Client: My target is a Sel1 repeat family protein from Sulfuriferula nivalis: MGWTLTLYQQSATQGYAPAQFQLGIMYDFGKGVQQDYVKAMNWYQKAADQGIAGAQNNLGFIYAKGKGVPQDYIQAMKWYMLAVNNGFTPAMQNMQNIKQLGVAVENGI

My starting nanobody, numbered sequentially along the chain, is: QVQLQESGGGLVQAGGSLRLSCAASGGTFSIDVMAWFRQAPGKAREFAAGIEWNGGSTDYEDSVKGRFTISRDNAKNTMYLQMNSLKPEDTAVYYCAAHDYNRPGDRFSEGYFDYWGKGTQVTVSS

The two are predicted to dock like this:
């Protein structure tokens, strides 16, 4: 266990949202820990509840791709919209990607 | 989903050049990032070069800076890697990788990428 994980764990456990977000990233990408989307989602949820737009976006991604949870575009859109509203404007493109999948499916009928 | 096909690998003398291509298909309008990874014999697969698809920002592993140039052609949904001043140490299987949603994190780590090509062999002889 590295110094980076220990420092983030201590701060995140005390409720510091940026540290919660960084722990989410560490489990999401397997940085200094074994990758684990469930743990990533749990830490992202704590940070997202405190308004961290990057965490809100990354929850949207987890639902959009079905990483460790069933794929759910409705939940993904809700989280992406919240991320946009909290200042992470790149989530607008993620929402457009989902909308274009819906159009492609409809056109394929 | 996104499908990736590499081309342009081969055998080249040290000091020579190669250009790799990676053509993306199957939902390519959603691509956020593409990258080249490489795996030398007996070693872990490592990031070599990456490009943000819409903004064009690039990043390189230190050992290839100044020798490799990543680029893209959005109209063809194709990424390129121009490899100049090749060294025997550049011998590896080169993999194209892509990801289709923007998210903060370590964008050029292996864990960021959901889509991978089969790889193309680059062999640099001394």
């Amino acid at each position: 266990m590295g110094w980076t994980l220990t420092l983030y764990q201590q701060s995140a456990t005390q409720g510091y949202a940026p540290a919660q977000f960084q722990l989410g990233i560490m489990y999401d990408f397997g940085k200094g820990v074994q990758q684990d989307y469930v743990k990533a989602m749990n830490w992202y949820q704590k940070a997202a509840d405190q308004g961290i737009a990057g965490a809100q976006n990354n929850l949207g991604f987890i639902y959009a791709k079905g990483k460790g949870v069933p794929q759910d575009y409705i939940q993904a859109m809700k989280w992406y919209m919240l991320a946009v509203n909290n200042g992470f404007t790149p989530a607008m493109q993620n929402m457009q990607n989902i909308k274009q999948l819906g159009v492609a499916v409809e056109n394929g009928i | 989903q996104v499908q990736l096909q590499e081309s342009g690998g081969g055998l080249v003398q040290a000091g020579g050049s190669l250009r790799l291509s990676c053509a993306a298909s199957g939902g390519t309008f959603s691509i956020d990032v593409m990258a080249w990874f490489r795996q030398a014999p007996g070693k872990a697969r490592e990031f070599a070069a990456g490009i943000e698809w819409n903004g064009g920002s690039t990043d390189y592993e230190d050992s290839v800076k100044g020798r490799f140039t990543i680029s893209r052609d959005n109209a063809k949904n194709t990424m390129y890697l121009q490899m100049n001043s090749l060294k025997p140490e550049d011998t590896a299987v080169y993999y194209c990788a892509a990801h289709d949603y923007n998210r903060p994190g370590d964008r050029f780590s292996e864990g960021y990428f959901d889509y991978w090509g089969k790889g193309t062999q680059v062999t640099v002889s001394s």

How does it sit?

Consultant: Mostly through CDR3. Binder residues 99 to 104 lie across the target's helices, with Y101 against F61 and its neighbors. Binder D100, R103, D106 and D114 form salt bridges, and S30 in CDR1 reaches target N97. None of these binders has been made or tested, so structures and binding effects are all computed.

Client: Binder D106 forms a salt bridge with target K31. After D106R, how well does it bind?

Consultant: Probably less well than before, and no reliable pose emerges. Arginine puts a positive charge beside the lysine, likely turning attraction into repulsion. The starting design remains our reference, the best so far.

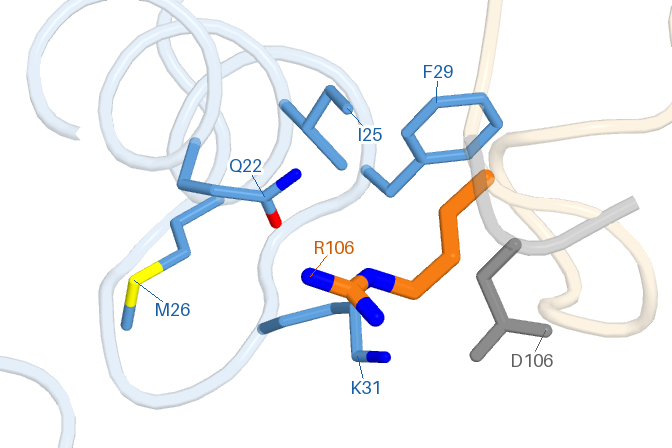
D106R overlaid on the earlier pose near target K31, with the old side chain gray, the new one orange and target residues blue. Dashes in these pictures mark polar contacts in a single prediction; a bond that most other predictions lack is treated as absent in the text.

Client: Binder S30 rests on target N97 and hydrogen-bonds to it through the backbone. How does binding shift, if at all, with S30A?

Consultant: It isn't predicted to shift appreciably, so serine stays. Alanine still touches N97 without the hydrogen bond, and binder F29 picks up target Q100. The hydroxyl seems dispensable here.

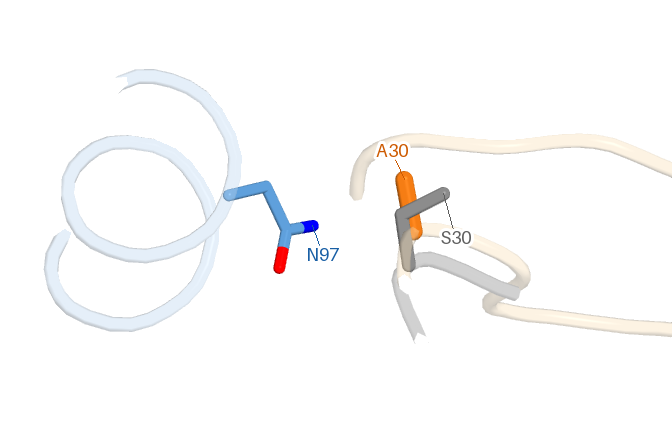
S30A beside target N97.

Client: Binder P104 contacts target F21, G54, N58 and F88. What is the expected outcome of P104Y?

Consultant: Likely improved, making this the reference. Tyrosine keeps the backbone hydrogen bond to N58 and lies against F21, G54 and F88. A ring may suit those phenylalanines, but no new partner explains the gain.

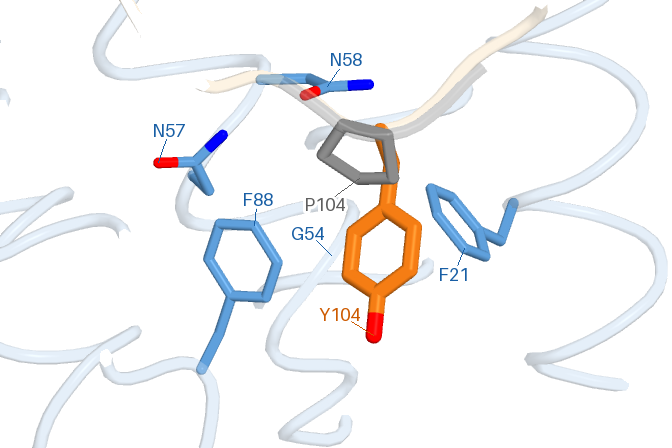
P104Y among target F21, G54, N58 and F88.

Client: Binder H99 leans on target F61. Does H99S do anything to binding?

Consultant: Yes, it is predicted to strengthen it, and we keep it. Serine makes no lasting target contact, but binder S30 now hydrogen-bonds to target Q100, Y101 reaches target A64, and R103 meets target N58. A smaller residue may let the loops settle closer.

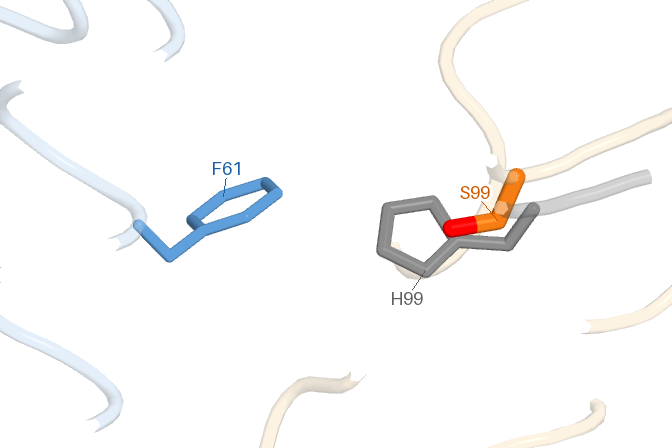
H99S beside target F61.

Client: Binder D100 has a salt bridge to target K65 and a backbone hydrogen bond to N97. Is the D100Y variant stronger than the reference?

Consultant: No, it is modelled as far weaker. The backbone bond survives, but the salt bridge goes. Binder F29 gains target N97, while Y101 loses target I98 and S30 loses target Q100. Beyond removing a charge, the bulky ring may displace its neighbors.

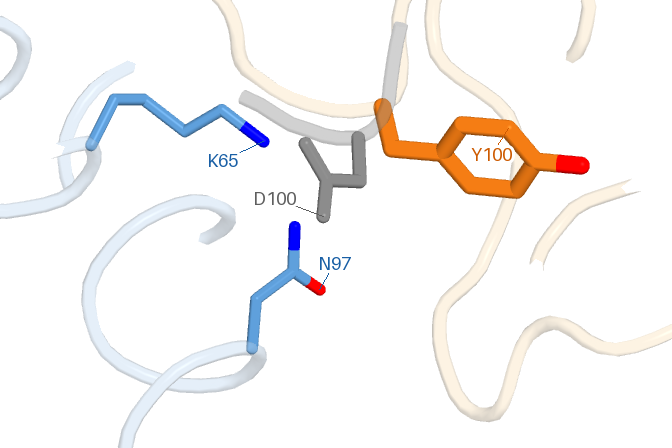
D100Y near target K65 and N97.

Client: Binder D114 pairs with target K65 and K67, and Y115 hydrogen-bonds to K65. How does predicted affinity change with D114N/Y115F?

Consultant: It falls steeply. N114 only grazes those lysines and F61, and F115 hardly reaches K65. Losing both the charge and the hydroxyl probably releases this end of CDR3, though I can't apportion the damage between the substitutions.

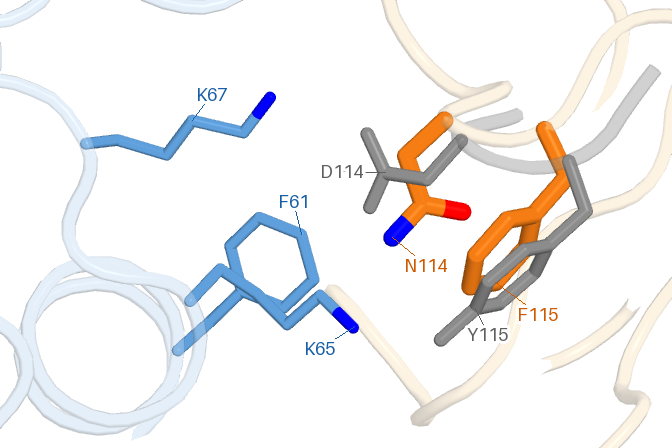
D114N/Y115F near target F61, K65 and K67.

Client: Binder Y101 nestles among target F61, A64, K65, N94, N97 and I98. How well does the Y101K variant bind?

Consultant: Probably far less well, with no dependable pose. Lysine likely cannot replace the ring's broad packing surface, and it brings a positive charge near K65.

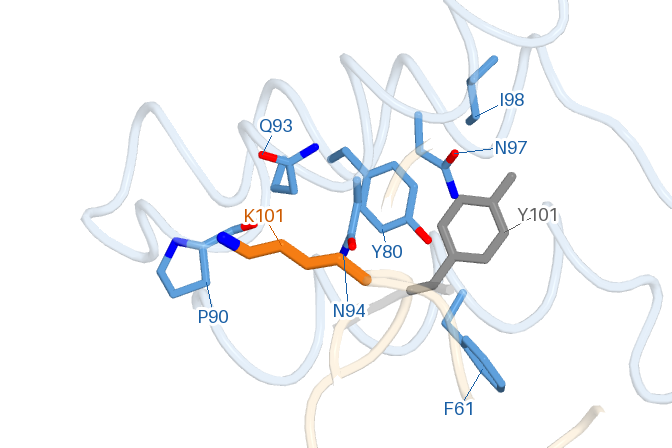
Y101K overlaid on the earlier pose near target F61, N94, N97 and I98.

Client: Binder D100 still pairs with target K65, while N102 touches target P90 and makes backbone hydrogen bonds to N57 and N94. How does binding shift with D100L/N102Y?

Consultant: Upward in the prediction, so both carry forward. The backbone bonds at both positions persist, and Y102 adds target F88. In CDR1, F29 meets target L101, and S30 trades target Q100 for Q93 and N97. Target K65 loses its salt bridges to positions 100 and 114. Added nonpolar packing may outweigh that, but neither substitution can be credited alone.

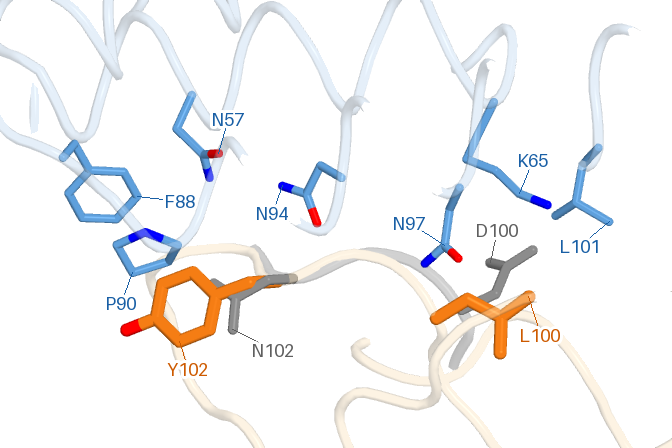
D100L/N102Y near target K65, F88, P90 and N97.

Client: Binder Y104 now sits against target F21 and F88. What do you expect from reverting with Y104P?

Consultant: Likely comparable to the reference, so tyrosine stays. Proline keeps both contacts and the backbone bond to target N58. Tyrosine's earlier advantage doesn't show in this background, which suggests the ring is not essential.

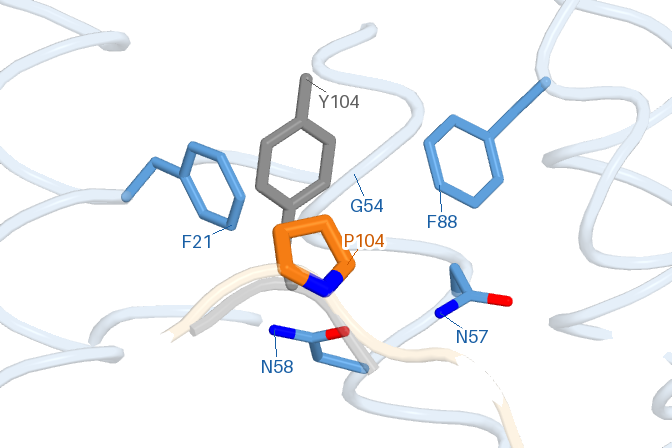
Y104P near target F21, N58 and F88.

Client: Binder G105 just brushes target I25 and F29. Does G105Y do anything?

Consultant: Yes, it weakens predicted binding greatly. Tyrosine reaches target K31, and binder R103 loses some packing against target D28. The loop may need glycine's small size or its unusual backbone freedom.

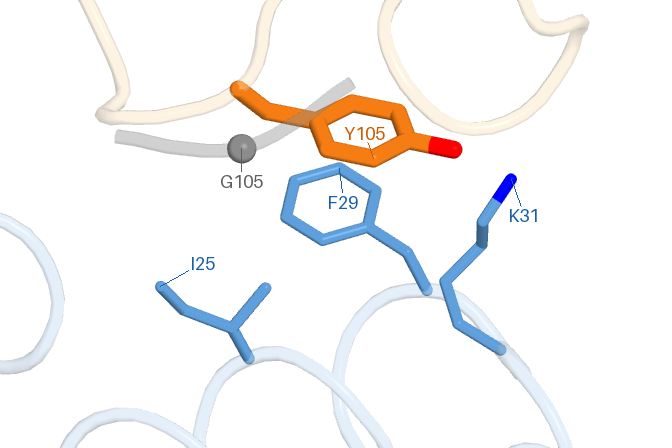
G105Y near target I25, F29 and K31.

Client: Back to binder Y104, against target F21 and F88. Is the Y104R variant stronger?

Consultant: No, the prediction is roughly equivalent, and the reference stands. Arginine touches both rings, plausibly through its aliphatic stem, and keeps the backbone bond to target N58.

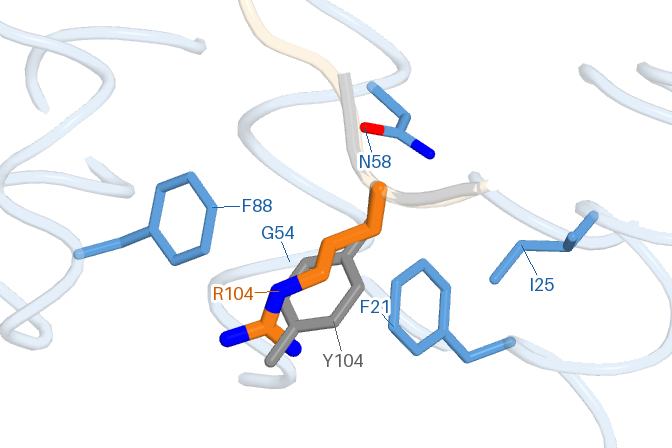
Y104R near target F21, N58 and F88.

Client: The binder's own F29 rests on target L101. Describe the change in predicted affinity with F29S.

Consultant: It drops sharply. Serine hydrogen-bonds to target Q100, but the L101 contact disappears, binder S30 lets go of target Q93 and N97, and binder I31 loses its backbone bond to Q93. The ring probably holds this stretch of CDR1 in place.

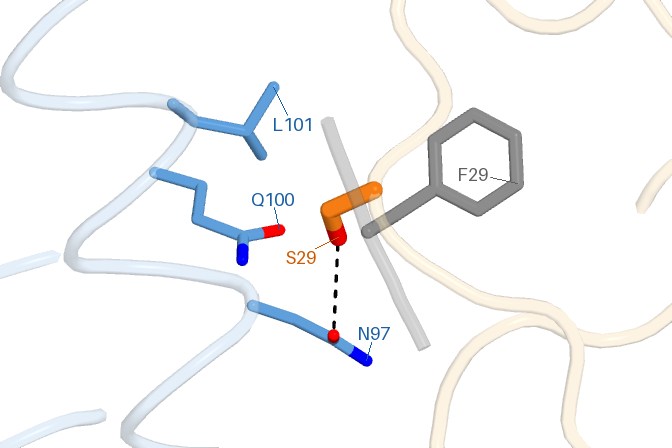
Binder F29S near target N97, Q100 and L101.

Client: Binder Y101 still contacts target F61, K65, N94, N97 and I98. How well does it bind after Y101R?

Consultant: Probably much less well, and the pose is uncertain. As with lysine, a flexible positive side chain seems a poor replacement for a ring in this partly hydrophobic site.

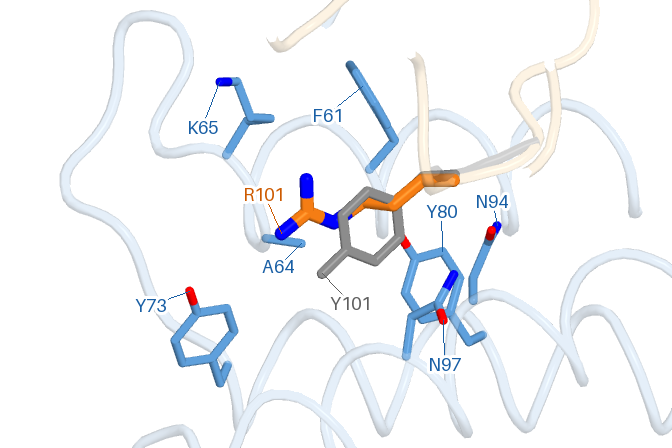
Y101R near target F61, K65, N94 and N97.

Client: How does binding shift with Y104V, where the binder's tyrosine meets target F21 and F88?

Consultant: It is computed to shift upward, giving a new reference. Valine keeps both contacts and the backbone bond to target N58. A compact, branched side chain may fit more neatly, though the contacts don't distinguish it from proline or arginine.

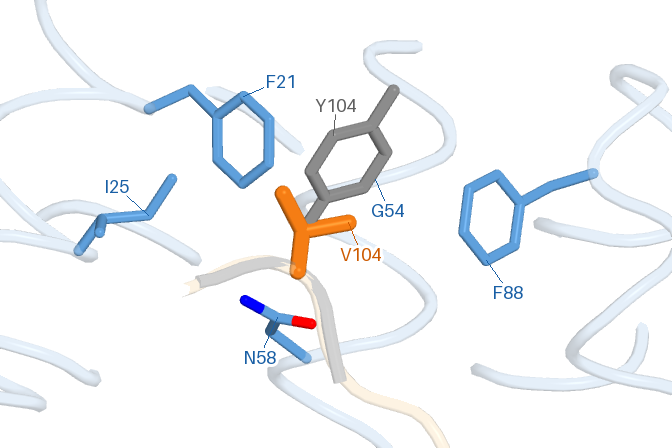
Y104V near target F21, N58 and F88.

Client: Binder G105 remains in faint contact with target I25 and F29. What is expected for G105S?

Consultant: Likely severely impaired. Serine settles against target F29, while binder D106 loses its contact with that ring. Since small and large replacements both fare badly, the loop probably depends on having no side chain here.

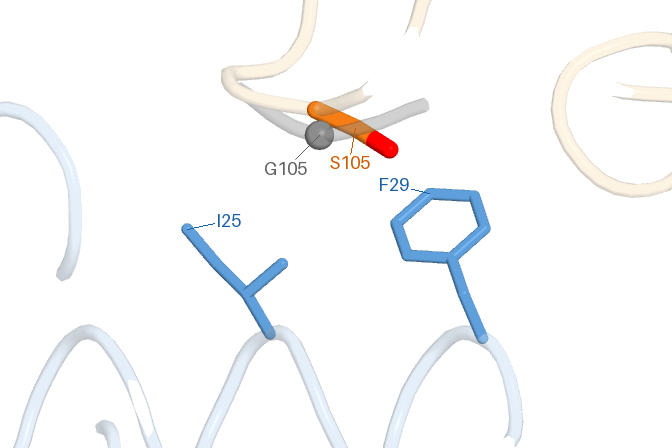
G105S near target I25 and F29.

Client: Binder Y112 lies against target F29. Does Y112F matter at all?

Consultant: Yes, predicted binding weakens. Phenylalanine touches the same ring, so the contacts don't explain it. The hydroxyl might help support the loop's shape.

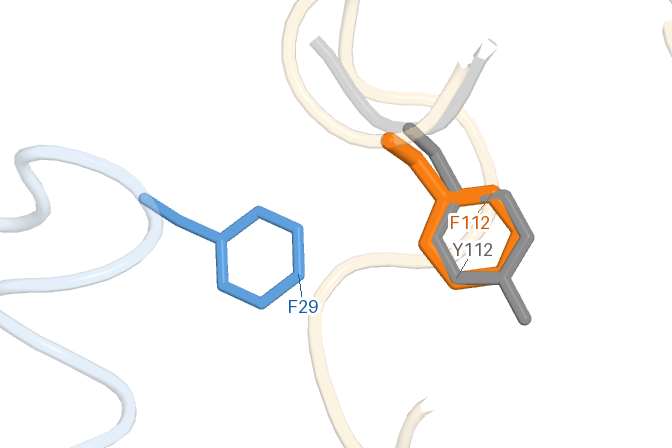
Y112F beside target F29.

Client: Binder R103 forms a salt bridge with target D28 and touches target F29, N58 and F61. Is the R103K variant stronger?

Consultant: No, it is expected to be weaker. Lysine keeps all those partners, although binder T28 loses target Q100. Charge alone seems insufficient, and arginine's flat guanidinium group may suit the aromatic surroundings better.

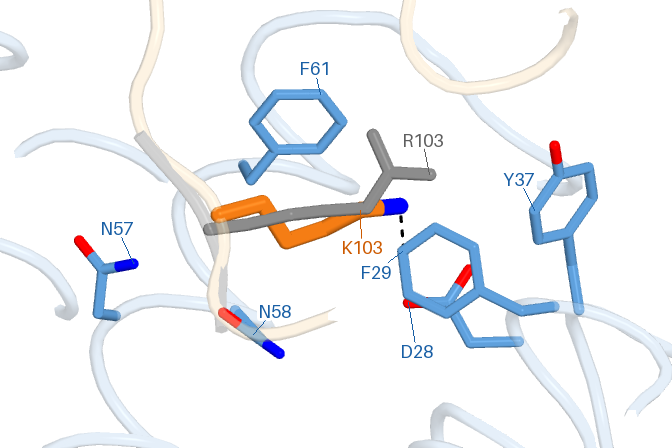
R103K among target D28, F29, N58 and F61.

Client: Binder T28 touches target Q100. How does predicted affinity change with T28L?

Consultant: It holds about steady, so threonine stays. Leucine touches the same glutamine, a polar partner that probably offers little reward for extra hydrophobic surface.

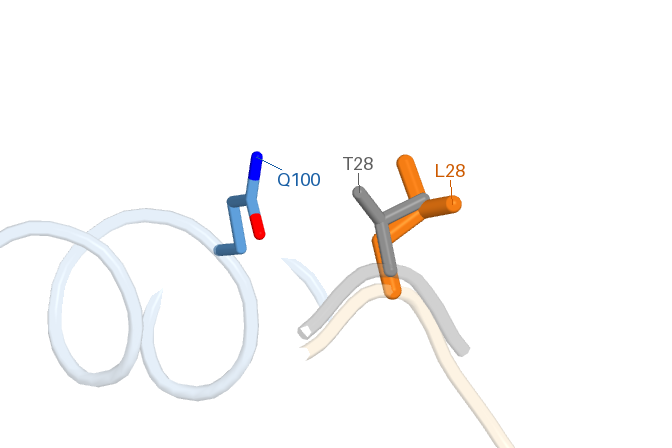
T28L beside target Q100.

Client: Which design comes out best overall?

Consultant: The one carrying H99S/D100L/N102Y/P104V relative to the start: QVQLQESGGGLVQAGGSLRLSCAASGGTFSIDVMAWFRQAPGKAREFAAGIEWNGGSTDYEDSVKGRFTISRDNAKNTMYLQMNSLKPEDTAVYYCAASLYYRVGDRFSEGYFDYWGKGTQVTVSS

It is predicted to bind far better than the starting design, with a confidently modelled interface.

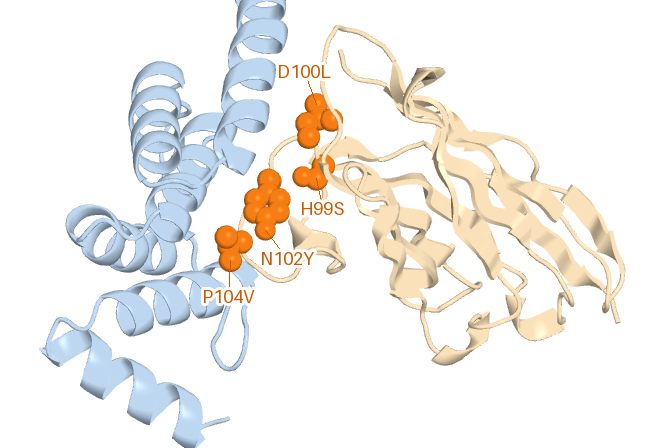
The final complex, target pale blue and binder pale orange, with side chains that differ from the start as orange spheres.

Client: So what does this target want from a binder?

Consultant: The predictions favor a CDR3 that lays backbone hydrogen bonds along target N57, N58, N94 and N97, with side chains packing around them. That means tyrosine at binder 101 against target F61 and I98, and arginine at 103 pairing with target D28. Position 104, by target F21 and F88, is tolerant, with valine doing best. Serine is favored over histidine at 99, and L100 with Y102 is favored as a pair.

Around that core, they favor keeping binder G105 and Y112, an acidic 106 facing target K31, and D114 with Y115 facing target K65 and K67. In CDR1, phenylalanine at 29 supplies hydrophobic contact with target L101, while positions 28 and 30 accept the substitutions tried. Avoid positive charges at binder 101 and 106, tyrosine at 100, serine at 29 and side chains at 105, and don't assume that conservative changes at 103 or 112 are harmless.